Fitting a nanobody to the copper chaperone CopZ

An aspartate on a helix of CopZ, a small bacterial protein that ferries copper, sits ringed by side chains from all three binding loops (CDRs) of the nanobody studied here.

Target sequence: MKTSEIKIKGMSCNHCVASIQKALSALEGVKSVDVSLENEMATVEYDEAKTEESIFKNVIDDIGFEAV

Starting nanobody: QVQLQESGGGTVQPGGSLKLSCSAAPEIAFIIRHMGWFRQAPGQEREFVAGISRKYGITYYADSVKGRFTISRDNAMNAVYLQMNSVKAEDTAVYYCAAAVEKRSLFEEEDYDYWGQGTQVTVSS

Backbone model:
């Protein structure tokens, strides 16, 4: 298990938080997702045999936000 | 004009398999950013089943279908497919193909710009 912290631009409301959390949680290999509006950050705990951080960044781009 | 057309619906036994297809009209195929499948059982709201992005090919699934359903696409995003395995009675619904032309979330009806007319899937003994 690994944990990634991903900074996210364009996250301005609780609806944005819910969208990001839902999209990342829908991925195979993701154990938990915590999205903080205050910190502008997603914290993802995942199985590194099944997924990787670059996929999380691509998900964030897909749904209209910018991962830093 | 028909922009998305579903096919492949029918009756299947519990535990069985069925493959749905959706074709996008050439006029919209090049502008599609995401495609997805929704379903609606009688008396229920339309609910997200699965989605796929054009740019990265990343697949998304509702918890209720993870491990049982697989979404896929052709390389040009002219068609998407839903492989339904290990089907259950609760999978009985009209299945709708949907397409979005902007980068947005994939999980709600309002995230999508084009809809098919629906294809019935019935799981019965």
């Amino acid at each position: 298990m690994k944990t990634s912290e991903i900074k996210i631009k364009g996250m301005s409301c609780n609806h944005c938080v819910a969208s990001i959390q839902k999209a990342l949680s829908a991925l195979e290999g993701v154990k938990s997702v915590d999205v903080s509006l205050e910190n502008e950050m997603a914290t993802v705990e995942y199985d590194e045999a099944k997924t990787e951080e670059s996929i999380f960044k691509n998900v964030i781009d897909d749904i209209g936000f910018e991962a830093v | 004009q028909v922009q998305l057309q579903e096919s492949g619906g029918g009756t299947v036994q519990p535990g069985g398999s069925l493959k749905l297809s959706c074709s996008a009209a050439p006029e919209i195929a090049f502008i599609i950013r995401h495609m997805g499948w929704f379903r609606q059982a009688p008396g229920q709201e339309r609910e997200f089943v699965a989605g796929i992005s054009r740019k990265y090919g990343i697949t998304y699934y509702a918890d209720s279908v993870k491990g049982r359903f697989t979404i896929s696409r052709d390389n040009a995003m002219n068609a998407v497919y839903l492989q339904m395995n290990s089907v259950k009675a609760e999978d009985t619904a009209v299945y709708y193909c949907a397409a979005a032309v902007e980068k947005r979330s994939l999980f709600e009806e309002e995230d999508y710009d084009y809809w098919g007319q629906g294809t019935q899937v019935t799981v019965s003994s």

Numbering runs sequentially along each chain, not by an antibody scheme. All structures and binding outcomes here come from computation, and none has been measured.

That aspartate is the target's Asp62, which begins with hydrogen bonds from the binder's His34, Ser53 and Tyr60. Nearby, the binder's Lys55 and Lys103 form salt bridges with target Asp61, while a second target helix presents Lys22, Ala23 and Ala26. Each trial makes substitutions in the parent, the best binder so far, and is judged against it.

Trial 1 changes phenylalanine 107 to methionine in CDR3, where the ring rests on the target's Lys22, Ala23 and Ala26. True or false: predicted affinity rises?

Result: False; it stays about level, and the parent is kept. Methionine reaches Lys22 and Ala26 but not Ala23, while binder Ile58 and Tyr61 gain contacts. An aromatic ring seems dispensable here.

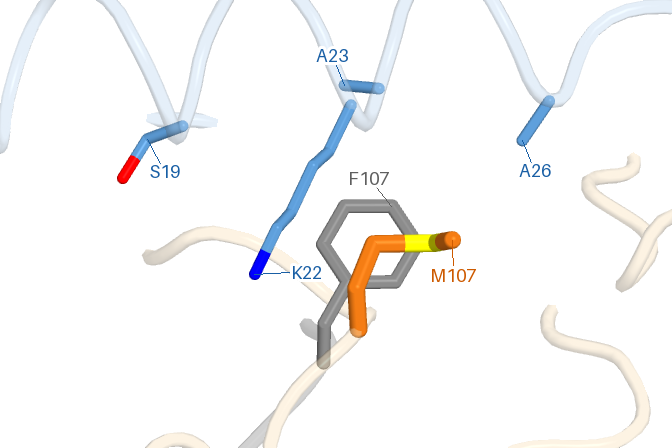
Phenylalanine 107 to methionine beside Lys22, Ala23 and Ala26, with the old side chain gray, the new one orange and target residues blue. Dashes in these pictures mark polar contacts in a single prediction; some don't hold up in repeat predictions, and the text doesn't count them.

Trial 2 pairs tyrosine 56 to lysine in CDR2 with arginine 104 to serine in CDR3. The tyrosine lies against the target's Asn58, Asp61 and Asp62, hydrogen-bonding to Asp61; the arginine only grazes Asp62 and Ile63. Where does this variant stand in predicted binding?

Result: Far behind the parent. No reliable bound arrangement emerges, so there are no contacts to interpret, and either substitution could be responsible.

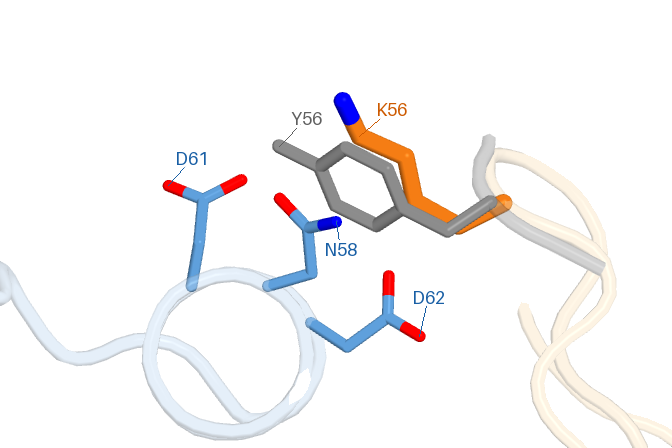
Tyrosine 56 to lysine, with target Asn58, Asp61 and Asp62.

Trial 3 changes serine 53 to methionine, replacing a CDR2 hydroxyl that hydrogen-bonds to target Asp62. Is the binder predicted to bind better?

Result: No, worse. Methionine touches Asp62 without hydrogen-bonding, and binder Tyr60 loses its bond to that residue too. A greasy chain is probably a poor neighbor for the carboxylate.

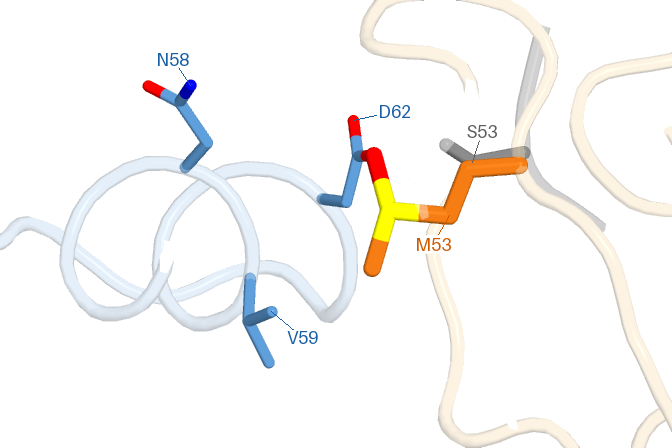
Serine 53 to methionine, with target Asn58, Val59 and Asp62.

Trial 4 changes lysine 103 to methionine. This CDR3 lysine forms a salt bridge with target Asp61 and lies against Asp62 and Gly64. True or false: computed affinity increases?

Result: False; it falls. Of those contacts, methionine keeps only Asp62, though binder Tyr61 gains a backbone hydrogen bond to target Ala26. The two side chains are similar in length, so the missing charge is the likely cause.

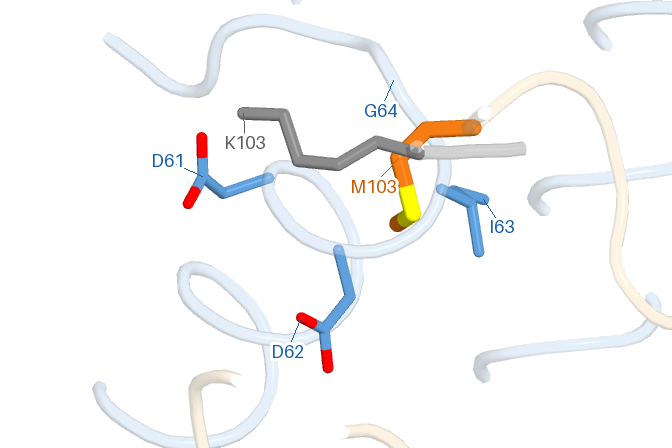
Lysine 103 to methionine, with target Asp61, Asp62 and Gly64.

Trial 5 changes arginine 104 to phenylalanine, at the position that skims the target's Asp62 and Ile63. How does its modelled binding compare with the parent's?

Result: It falls behind. The ring finds target Phe65, but binder His34 loses its hold on Asp62. The new hydrophobic contact apparently cannot repay that disturbance or the loss of a positive charge near an acidic surface.

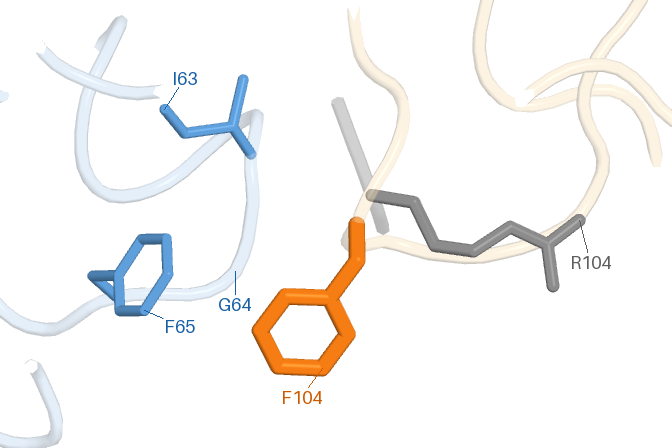
Arginine 104 to phenylalanine, with target Ile63, Gly64 and Phe65.

Trial 6 changes phenylalanine 107 to leucine, where the ring covers the target's Lys22, Ala23 and Ala26. Is tighter binding expected?

Result: Yes, and this variant becomes the parent. Leucine keeps all three contacts. Binder Ile58 reaches target Ile55, and binder Tyr61 makes a backbone hydrogen bond with Ala26, though Tyr60 loses its bond to Asp62. Methionine brought those same gains without improving, so leucine's branched shape may simply fit this shallow patch better.

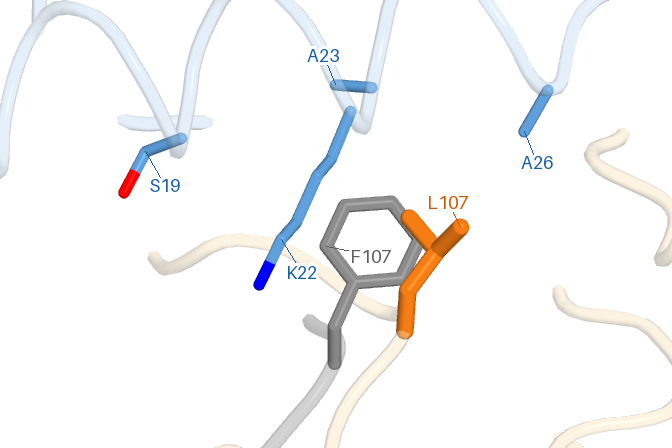
Phenylalanine 107 to leucine, with target Lys22, Ala23 and Ala26.

Trial 7 combines arginine 104 to tyrosine with leucine 107 to valine. The arginine sits at the fringe of target Asp62 and Ile63, and the leucine spans Lys22, Ala23 and Ala26. True or false: the pair boosts predicted affinity?

Result: False; it drops. Tyrosine hardly reaches Ile63, valine retains only Lys22, and binder Lys103 loses a hydrogen bond to the backbone of target Asp61. Valine may be too short, but losing the arginine could also explain the decline.

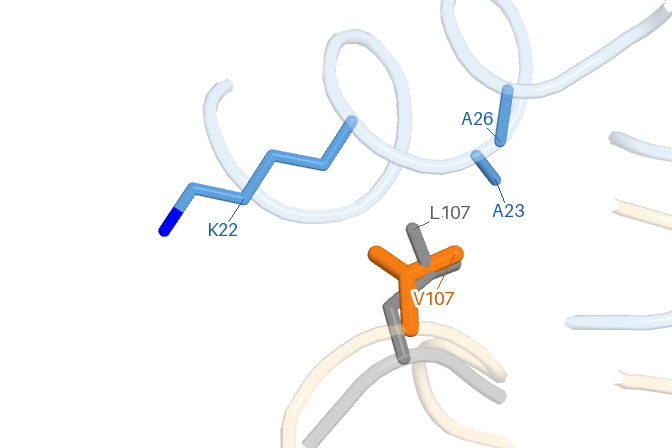
Leucine 107 to valine, with target Lys22, Ala23 and Ala26.

Trial 8 joins tyrosine 56 to histidine with aspartate 111 to tyrosine. Tyr56 contacts the target's Asn58, Asp61 and Asp62, while Asp111, in CDR3, has no lasting partner on the target. Where does the variant stand in computed binding?

Result: Ahead, so both substitutions carry forward. Histidine preserves the hydrogen bond to Asp61, and Tyr111 adds one to target His15. Binder Tyr60 regains its bond to Asp62, and binder Lys66 bonds to the backbone of target Leu27. The smaller ring, the added reach or both may help.

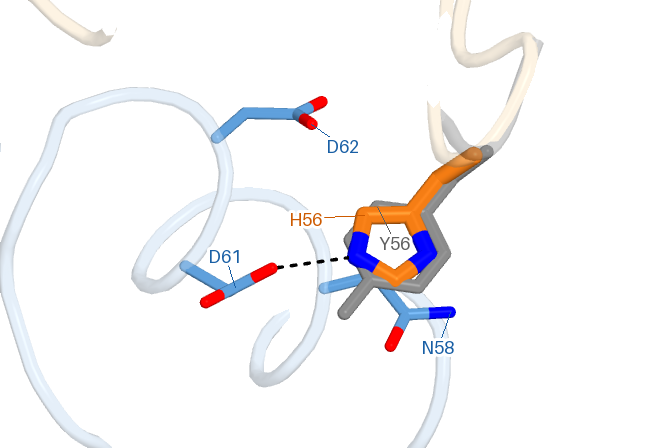
Tyrosine 56 to histidine, with target Asn58, Asp61 and Asp62.

Trial 9 makes isoleucine 58 to glutamate in CDR2, along with leucine 107 to alanine. The isoleucine nestles against the target's Ile55, Asn58 and Val59, and the leucine against Lys22, Ala23 and Ala26. Does modelled binding improve?

Result: No, it is much worse, despite new hydrogen bonds. Glutamate bonds to Asn58 but leaves Val59, and alanine makes no steady contact. An acid near target Asp62 and an uncovered hydrophobic patch are both plausible costs.

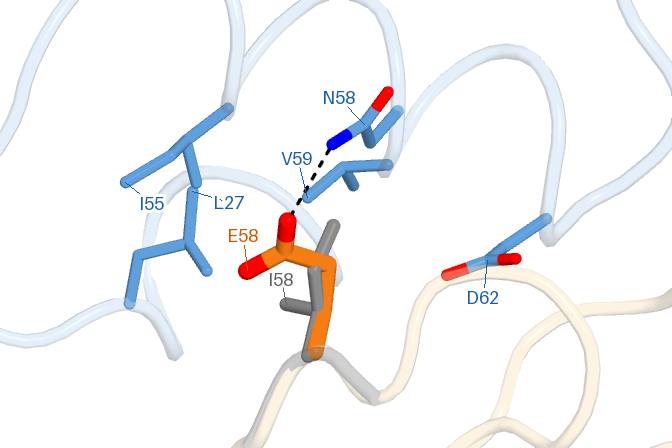
Isoleucine 58 to glutamate, with target Ile55, Asn58, Val59 and Asp62.

Trial 10 changes arginine 104 to leucine on its own, replacing a side chain that just brushes target Asp62 and Ile63. True or false: expected affinity goes up?

Result: False; it falls steeply. Leucine scarcely meets Ile63, and binder Leu107 slips off target Ala23. These small shifts do not explain so large a loss. Arginine may contribute long-range attraction or support the shape of its loop.

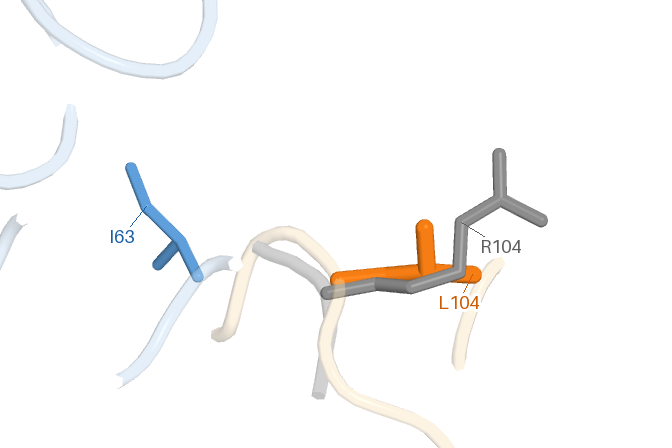
Arginine 104 to leucine, with target Ile63.

Trial 11 couples isoleucine 58 to leucine with leucine 106 to phenylalanine. Ile58 touches the target's Ile55, Asn58 and Val59, while Leu106, in CDR3, has only glancing contact with Ile63. Where does predicted binding land relative to the parent?

Result: Far behind. Leu58 gives up Ile55, and Phe106 settles against Ile63. The contacts offer little explanation, and neither substitution can be singled out.

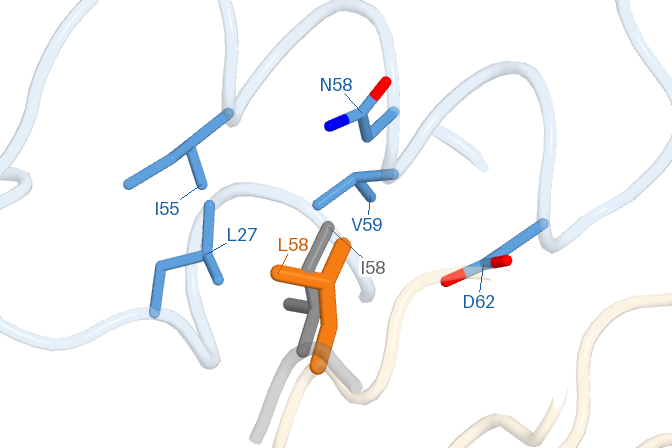
Isoleucine 58 to leucine, with target Ile55, Asn58 and Val59.

Trial 12 changes serine 53 to leucine, where the serine both touches and hydrogen-bonds to target Asp62. Is the variant computed to bind better?

Result: No, far worse, and it finds no dependable placement on the target. Leucine probably crowds the aspartate while offering it no polar partner.

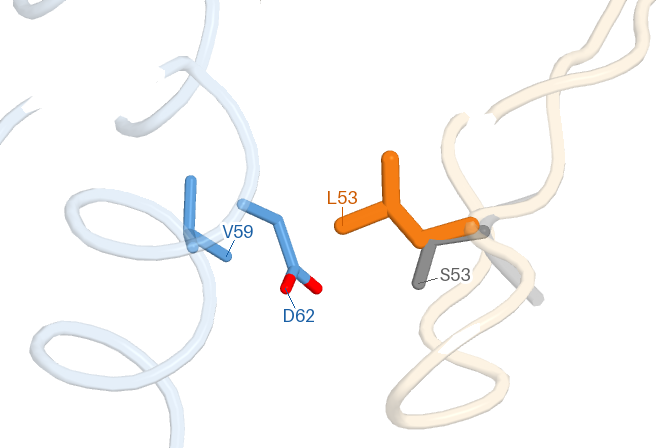
Serine 53 to leucine, with target Val59 and Asp62.

Trial 13 brings together lysine 103 to glutamate and glutamate 108 to methionine. These CDR3 residues form salt bridges with the target's Asp61 and Lys22, respectively. True or false: modelled affinity climbs?

Result: False; it drops sharply. Both bridges vanish, and both new side chains make only faint contact. Glutamate at 103 is likely repelled by target Asp61 and Asp62, though its share of the loss is unknown.

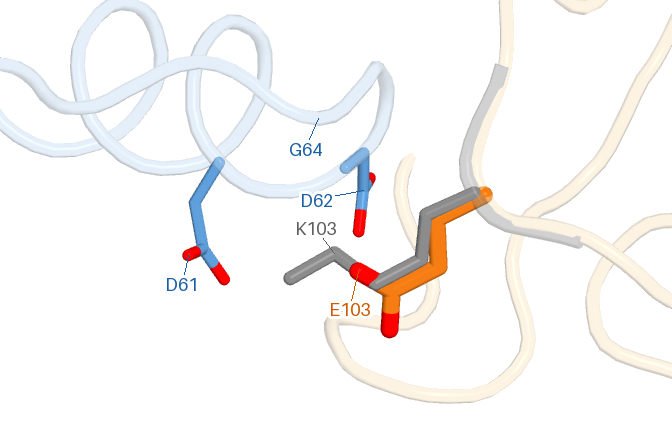
Lysine 103 to glutamate, with target Asp61, Asp62 and Gly64.

Trial 14 makes tyrosine 60 to tryptophan in CDR2, plus lysine 103 to valine. The tyrosine lies across the target's Ala23, Ala26, Leu27 and Val59 and hydrogen-bonds to Asp62; the lysine pairs with Asp61. How does expected binding compare with the parent's?

Result: It trails badly, with no convincing model of the complex. Tryptophan may be too bulky, but the variant also lacks a charge that seemed useful in trial 4.

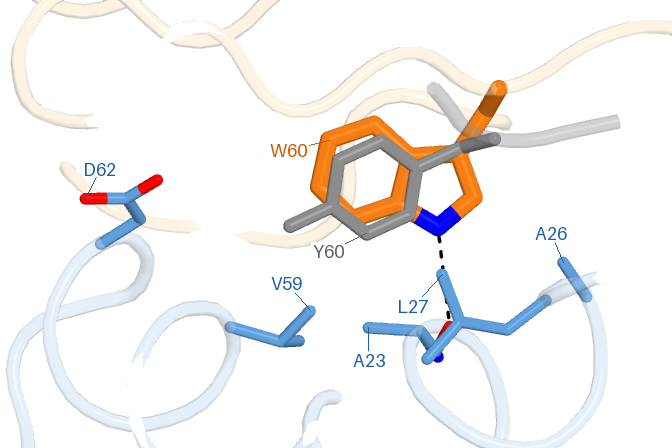
Tyrosine 60 to tryptophan, with target Ala23, Ala26, Leu27, Val59 and Asp62.

Trial 15 changes serine 53 to alanine, removing just the hydroxyl that bonds to target Asp62. Does predicted binding get stronger?

Result: No, weaker. Alanine still touches Asp62, but the hydrogen bonds from binder positions 53 and 60 are gone. Since alanine adds no bulk, the hydroxyl itself appears to matter.

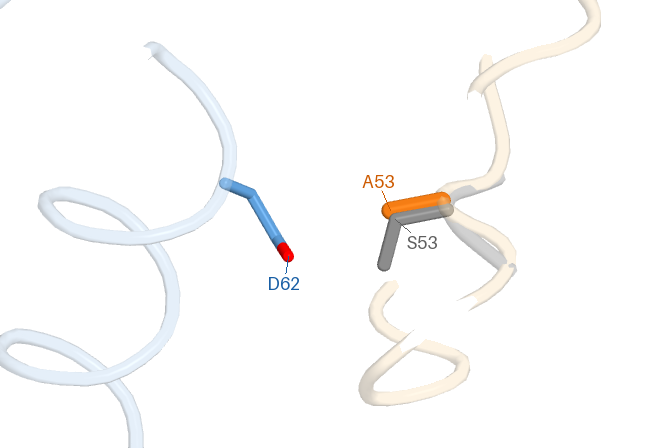
Serine 53 to alanine, with target Asp62.

Trial 16 changes isoleucine 58 to threonine, where the isoleucine leans on the target's Ile55, Asn58 and Val59. True or false: computed affinity rises?

Result: True, and this is the new parent. Threonine trades that packing for a hydrogen bond to target Asp62, while binder His56 gains a bond to Asn58 and closer contact with Asp61. Another neutral donor for the aspartate seems worth more than the hydrophobic contacts surrendered.

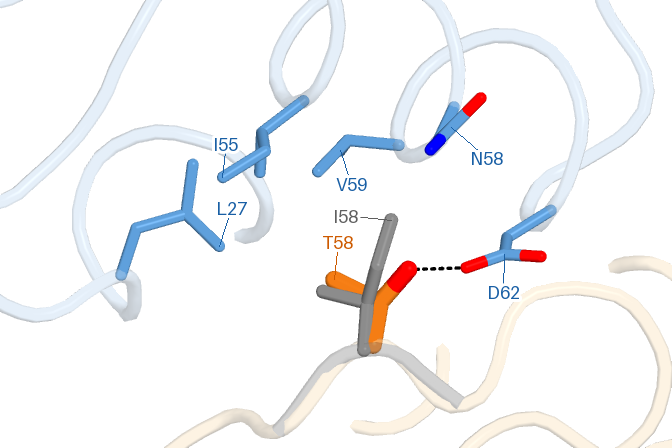
Isoleucine 58 to threonine, with target Ile55, Asn58, Val59 and Asp62.

Trial 17 pairs serine 53 to alanine with tyrosine 60 to methionine. Both original hydroxyls bond to target Asp62, and the tyrosine ring also covers Ala23, Ala26 and Val59. Where does this variant stand in predicted binding?

Result: Far behind the parent. Both hydroxyl bonds disappear, methionine shifts to target Lys22 and Ala23, and binder His34 lets go of Asp62. The backbone of binder His56 and Gly57 bonds to the aspartate instead, apparently a poor replacement. Alanine alone hurt less in an earlier parent, suggesting that losing the tyrosine adds to the cost.

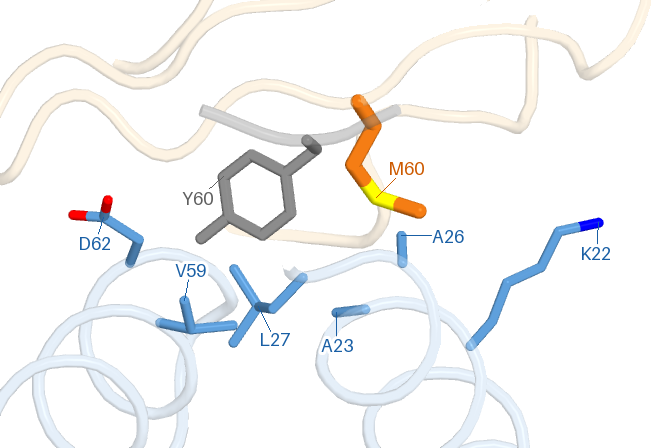
Tyrosine 60 to methionine, with target Lys22, Ala23, Ala26, Val59 and Asp62.

The best design overall comes from trial 16 and carries tyrosine 56 to histidine, isoleucine 58 to threonine, phenylalanine 107 to leucine and aspartate 111 to tyrosine. It is predicted to bind far better than the starting nanobody, with a confidently modelled interface.

Final nanobody: QVQLQESGGGTVQPGGSLKLSCSAAPEIAFIIRHMGWFRQAPGQEREFVAGISRKHGTTYYADSVKGRFTISRDNAMNAVYLQMNSVKAEDTAVYYCAAAVEKRSLLEEEYYDYWGQGTQVTVSS

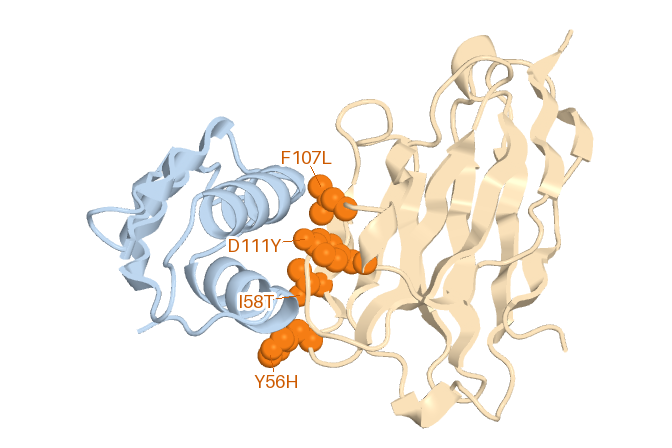
The whole final complex, with the target pale blue, the binder pale orange and the side chains that differ from the start as orange spheres.

The predictions favor surrounding target Asp62 with neutral hydrogen-bond donors: the binder's Ser53, Thr58 and Tyr60, with His34 holding its backbone. They favor positive charge near target Asp61, from binder Lys55 and Lys103, and retaining Arg104 despite its sparse contacts. Histidine at 56 and tyrosine at 111, reaching target Asp61 and His15, are supported only as a pair.

On the other helix, the predictions favor a medium-sized hydrophobic side chain, binder Leu107, over target Lys22 and Ala26. Binder Glu108 keeps its salt bridge to Lys22, and framework residues Tyr61, Lys66 and Gly67 hold the target from Ser25 to Glu28, though none of these is tested alone. The predictions disfavor nonpolar side chains at binder positions 53 and 104 and removing the charge at 103. Less certainly, because the evidence comes from paired substitutions, they also argue against acids near the target's two aspartates, replacing Tyr60, and shortening position 107 to valine or alanine.